Biochemist: How does a small protein grip a helix whose surface mixes charged, polar and greasy side chains, when water competes for every polar group? Our target is a monooxygenase from Actinomycetota, and the binder is a 93-residue minibinder.

The target sequence is MKLLQVNYGRALAKDDDEQAARLMQSAIKIAGVRGLLWKIWIYDDEERMAGGIYLFDSEENARNWGDEVLEKSLKLHPGISDITKRYSDIDGDLTRITRGPVAAAPE

The starting binder is SAAAREASNQRILKIFAGDFEEFLKFQKDHAGQPGEVARVFRGYAAFTLRRIAKRGAGDPDIRRRLKKLFRKFLRRVKAKQPGLTKQAERDVN

Predicted complex (target, then binder):
Amino acid sequence: MKLLQVNYGRALAKDDDEQAARLMQSAIKIAGVRGLLWKIWIYDDEERMAGGIYLFDSEENARNWGDEVLEKSLKLHPGISDITKRYSDIDGDLTRITRGPVAAAPE
Amino acid sequence: SAAAREASNQRILKIFAGDFEEFLKFQKDHAGQPGEVARVFRGYAAFTLRRIAKRGAGDPDIRRRLKKLFRKFLRRVKAKQPGLTKQAERDVN
Repeated sequence: MKLLQVNYGRALAKDDDEQAARLMQSAIKIAGVRGLLWKIWIYDDEERMAGGIYLFDSEENARNWGDEVLEKSLKLHPGISDITKRYSDIDGDLTRITRGPVAAAPE
Repeated sequence: SAAAREASNQRILKIFAGDFEEFLKFQKDHAGQPGEVARVFRGYAAFTLRRIAKRGAGDPDIRRRLKKLFRKFLRRVKAKQPGLTKQAERDVN
């Protein structure tokens, strides 16, 4: 499994009508992304920030999304700036102790 | 002006209509996966209703027109997957 953290500046508020339409369209597309287990959508309209935390089944699938699709798509949108990405491994044992939403081994 | 307000309302209606067409395309493309369509639709409908409520705050005309547009959309979704839209039909009222 691989975690992808994305943050960026977003000038338009979450509730701007064109922004809201783009967000919904993106959510539908992201729901079908190969290897995506889940995404948590994050934002702070006061700080003009947005982003996501993605869990993928593999590093390959995470990088295919983050490097080949997401960043290129974000660069095309007005008001998007300062895109950052970080790919991280997950400590499964520590994460399970704190009930992190990662896939558990079958029992 | 009335003309400027109507031009703005038509732009808003076009945005929502385009968004609805994108969901209908998704539903068509995932016709073999009714459980996945239902899961996505539930989030989609809730988000849309919040958008309509916010846009319609203080403007009964655009609220009424957006609800009418959304009900038309729900009929199209229901035609492909009966039973899916029951909660959204209640919530739009």

Structural biologist: Every structure and outcome here is a computed prediction, with nothing measured in an assay.

Biochemist: What does the binder substitution R55->L in helix 2 do?

Structural biologist: Predicted affinity decreases. Leucine removes a positive charge, but neither this candidate nor the start has a reliable placement on the target, so contacts cannot explain why.

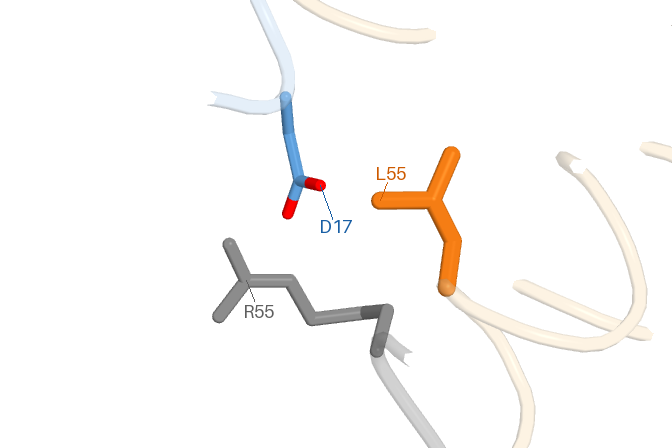
R55->L near target D17, with the old side chain gray, the new one orange and target residues blue. The close-ups each come from a single predicted structure, whose polar contacts are dashed; the discussion ignores those that don't recur across predictions.

Biochemist: And I15->R in helix 1 with F47->T in helix 2?

Structural biologist: This candidate is predicted to bind worse than the start. Both substitutions give up hydrophobic surface, which may matter, though the binding mode remains uncertain.

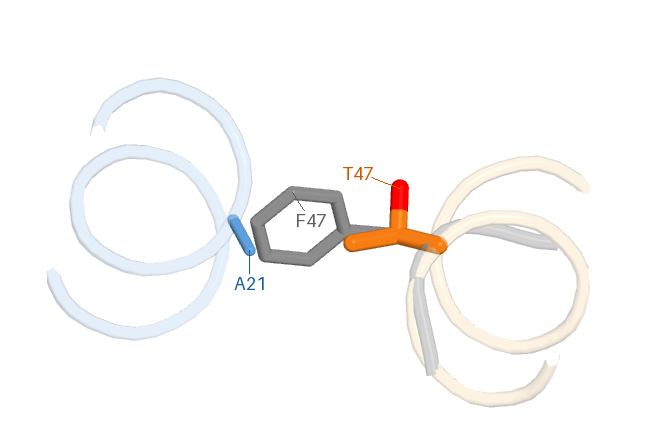
F47->T near target A21, with the old binder laid onto the new pose.

Biochemist: What about F26->W in helix 1, paired with F47->V?

Structural biologist: Predicted binding is about the same. The binder now has a defined position, with W26 against target I28 and V47 against target M24, but the start remains the parent sequence.

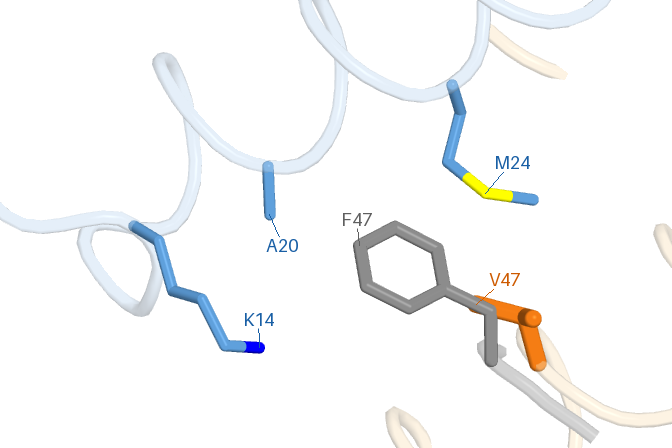
F47->V with target K14, A20 and M24.

Biochemist: Suppose F47->V comes with K54->R, also in helix 2?

Structural biologist: Again, predicted affinity is essentially unchanged. V47 meets target M24, while R54 keeps the positive charge and only grazes target D15. Neither substitution is kept.

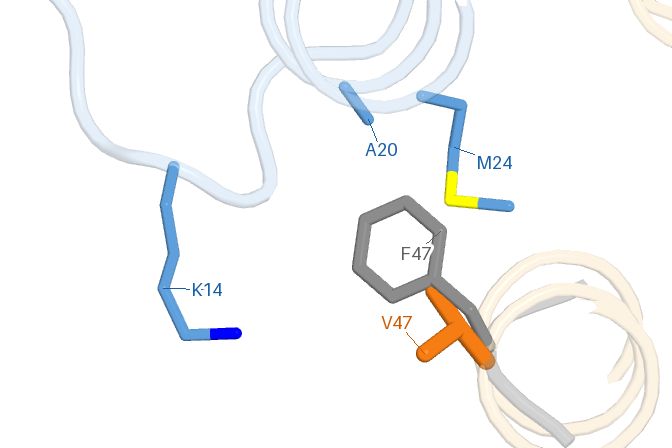
F47->V beside target K14, A20 and M24.

Biochemist: How do F16->M and D19->T in helix 1 fare?

Structural biologist: Predicted binding is far stronger, and this becomes the parent sequence. The previously unsettled binder docks with T19 against target A21 and Q25, while M16 makes no lasting target contact. Threonine may be easier to bury than a charged aspartate, though methionine could help indirectly.

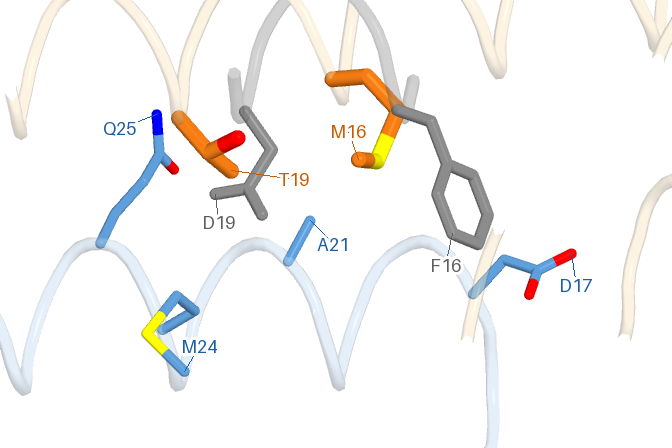
D19->T and F16->M with target D17, A21, M24 and Q25.

Biochemist: From that parent, what does V40->F in helix 2 do?

Structural biologist: Predicted affinity decreases sharply. V40 lightly brushes target I28 and A31, and with phenylalanine the binder has no dependable pose. The ring is probably too large for that space.

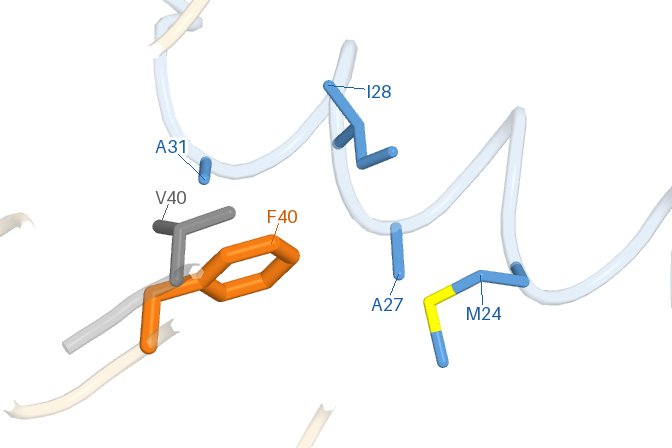
V40->F with target M24, A27, I28 and A31.

Biochemist: And G18->Q with E22->D, both in helix 1?

Structural biologist: The candidate is predicted to bind worse. Binder position 18 only skims target Q25 either way. Binder E22 lies along target Q25, I28 and K29, whereas aspartate just reaches Q25 and I28, suggesting that length matters even when charge is preserved.

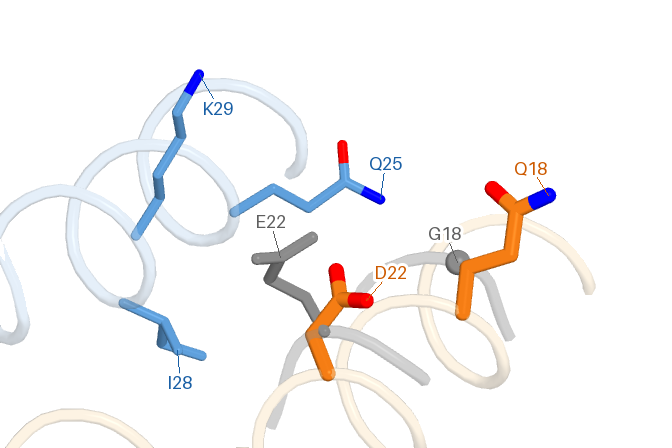
E22->D and G18->Q with target Q25, I28 and K29.

Biochemist: What happens with I15->K and F26->I?

Structural biologist: Predicted binding is much weaker. In the parent, I15 rests on target E18 and A21, and F26 covers target I28 and A31. The candidate cannot be placed reliably, and either the added charge or the missing ring could be responsible.

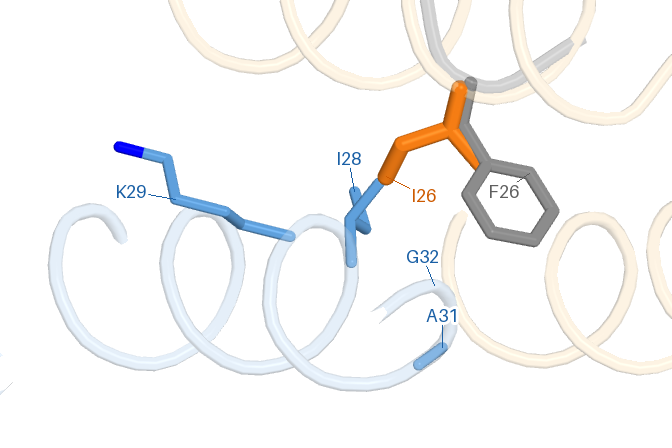
F26->I near target I28, K29, A31 and G32, with the variant laid onto the earlier design's pose.

Biochemist: How about E22->M with R55->H?

Structural biologist: Predicted affinity holds roughly level, so the parent stays. M22 keeps glutamate's contacts with target Q25 and I28 but loses K29. H55 hydrogen-bonds to target D17, which arginine only grazes, while binder I12 loses its contact with D17. These changes may offset one another.

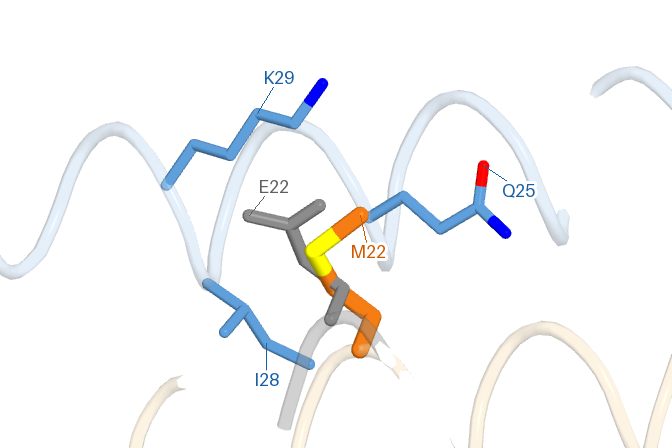
E22->M with target Q25, I28 and K29.

Biochemist: What of F26->D together with F47->A?

Structural biologist: That pair is predicted to bind far worse. The parent's F26 sits on target I28 and A31, and its F47 on target A20 and M24. Without these rings no convincing pose remains, plausibly because much of the nonpolar cover is gone and a charge faces a greasy patch.

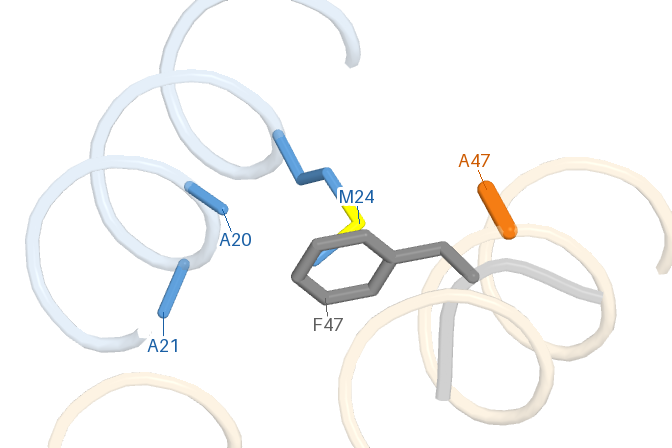
F47->A with target A20, A21 and M24.

Biochemist: And I15->Q with F47->H?

Structural biologist: There is a large decrease in predicted affinity. The contacts of I15 with target E18 and A21, and of F47 with target A20 and M24, give way to uncertain docking. Both replacements retain some bulk but add polarity, so size alone seems insufficient.

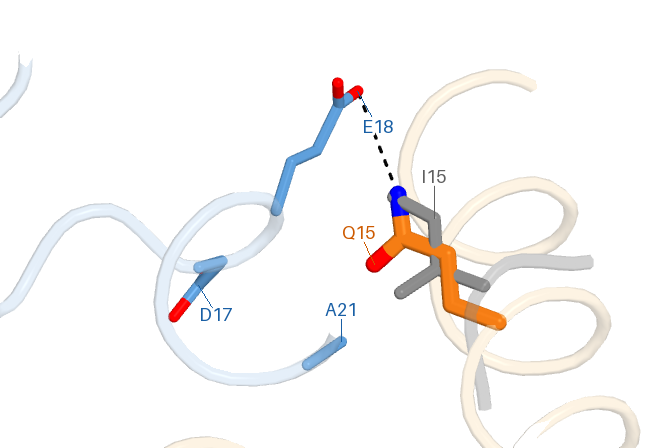
I15->Q with target D17, E18 and A21.

Biochemist: What follows from T19->Y plus R51->D in helix 2?

Structural biologist: Predicted binding is far weaker, with no trustworthy pose. In the parent, T19 fits against target A21 and Q25, while R51 forms salt bridges with target D15 and D17 and hydrogen-bonds to the D15 backbone. Tyrosine may crowd the interface, and aspartate may repel those acids.

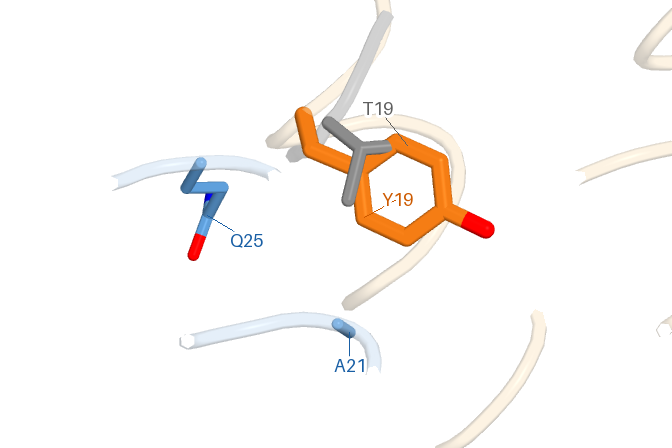
T19->Y near target A21 and Q25, with the variant laid onto the earlier design's pose.

Biochemist: What does R51->M do alone?

Structural biologist: Predicted affinity increases greatly, making this the parent sequence. Methionine gives up arginine's salt bridges and hydrogen bond but still lies against target D17. Helix 1 adjusts: S8 hydrogen-bonds to target E18, I12 reaches that same residue, and I15 trades target E18 for R22. Binder T19 and E22 lose their packing against target A21 and Q25, respectively. Exposed salt bridges often repay little of the cost of shedding water, so a smaller, flexible side chain may allow a better overall fit.

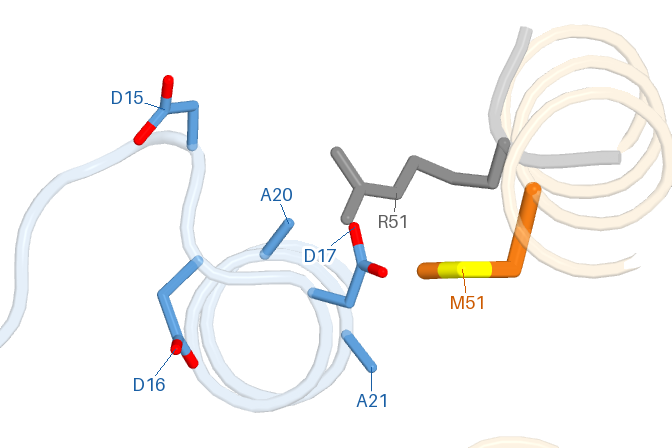
R51->M with target D15, D16, D17, A20 and A21.

Biochemist: How does I12->V in helix 1 fare with V40->D?

Structural biologist: The candidate is predicted to bind much worse. Parent I12 leans on target D17 and E18, and V40 brushes target I28 and A31, but the new binder has no clear placement. Valine shortens the reach, and aspartate brings charge beside nonpolar residues; either could hurt.

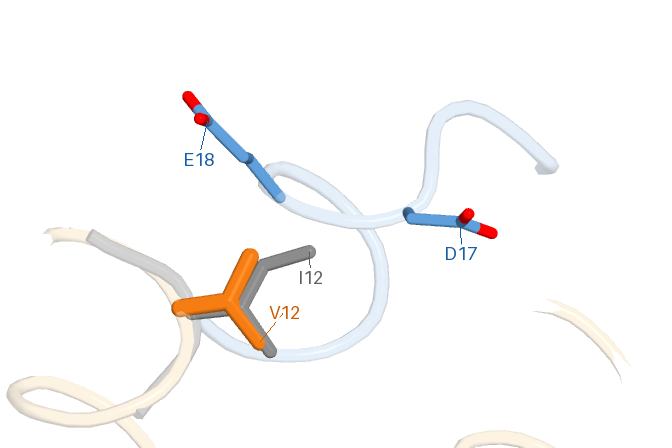
I12->V with target D17 and E18.

Biochemist: And T19->L with M51->I?

Structural biologist: Predicted affinity decreases steeply. L19 touches target M24 and Q25 but cannot make threonine's hydrogen bond to Q25, while I51 still meets target D17. Despite some added packing elsewhere, the hydrogen bonds from binder S8 to target E18 and from the binder's I15 backbone to Q25 also vanish. Those losses may contribute, as may isoleucine's branched shape.

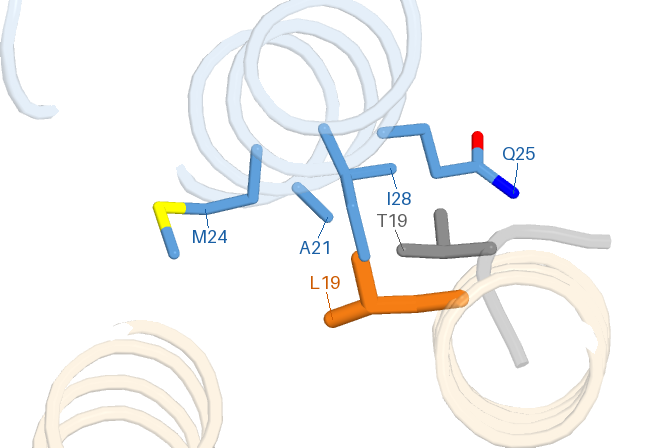
T19->L with target A21, M24, Q25 and I28.

Biochemist: What about I15->L, along with K67->R in helix 3?

Structural biologist: Predicted binding hardly changes, and the parent is retained. Like isoleucine, L15 contacts target A21 and R22 and keeps the backbone hydrogen bond to target Q25. Binder position 67 has no persistent target contact with either residue.

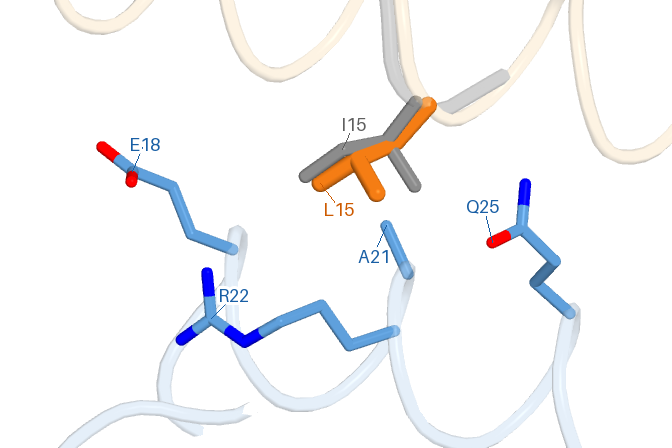
I15->L with target E18, A21, R22 and Q25.

Biochemist: And T19->Q by itself?

Structural biologist: Predicted binding is weaker. Glutamine still lies against target Q25 but hydrogen-bonds to the target's A21 backbone instead. The binder's I15 backbone also loses its bond to Q25, although E22 gains contact with target I28. Compact threonine seems to fit better than a longer polar side chain.

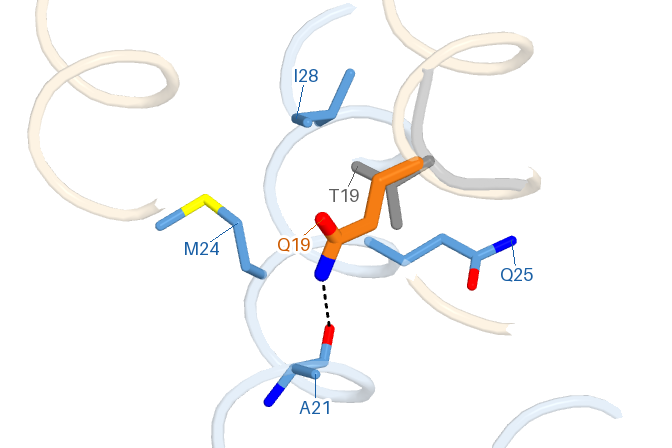
T19->Q with target A21, M24, Q25 and I28.

Biochemist: What comes of I12->F with Y44->L in helix 2?

Structural biologist: Predicted affinity increases, and both substitutions are kept. F12 retains isoleucine's contacts with target D17 and E18 and adds A21, while L44 covers target M24 and I28 as tyrosine does. Binder T19 gains a hydrogen bond to the target's A21 backbone, though those made by binder S8 and I15 are lost. The broader ring at position 12 may help, but the two substitutions' effects cannot be separated.

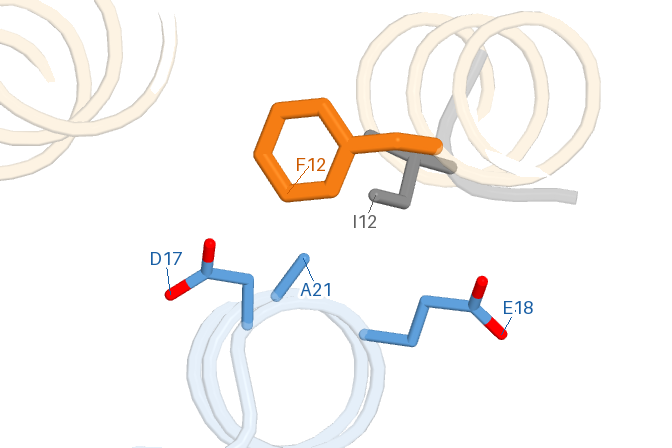
I12->F with target D17, E18 and A21.

Biochemist: Which candidate ranks highest overall?

Structural biologist: That one, which is predicted to bind far better than the start. It carries I12->F, F16->M, D19->T, Y44->L and R51->M.

Its sequence is SAAAREASNQRFLKIMAGTFEEFLKFQKDHAGQPGEVARVFRGLAAFTLRMIAKRGAGDPDIRRRLKKLFRKFLRRVKAKQPGLTKQAERDVN

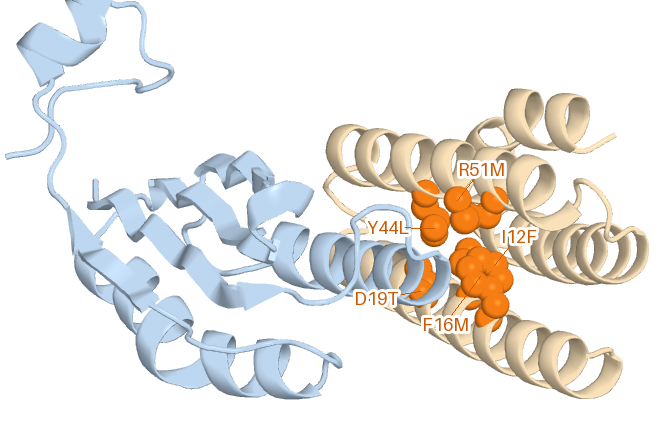
The whole final complex, with the target pale blue, the binder pale orange and side chains that differ from the start as orange spheres.

Biochemist: So what does this target want from a binder?

Structural biologist: The predictions favor two helices presenting a mostly hydrophobic face with charged edges. On binder helix 1, F12 and an isoleucine or leucine at 15 cover the target around E18 and A21. Small, neutral T19 meets target M24 and Q25 and bonds to the A21 backbone. A long side chain at 22 reaches target Q25 and I28, and aromatic F26 covers target I28 and A31.

On helix 2, small V40 and nonpolar L44 and F47 cover the target strip formed by A20, A21, M24 and I28. Flexible, uncharged M51 rests against target D17, leaving salt bridges to the rim: binder K54 and R55 with target D17, and helix 1's R11 with target E18.

The predictions disfavor a bulky ring at binder position 40 and longer side chains at 19. With less certainty, because the substitutions come in pairs, they also argue against polar residues at 15 and 47, shorter ones at 12 and 22, and aspartate at 19, 26, 40 or 51.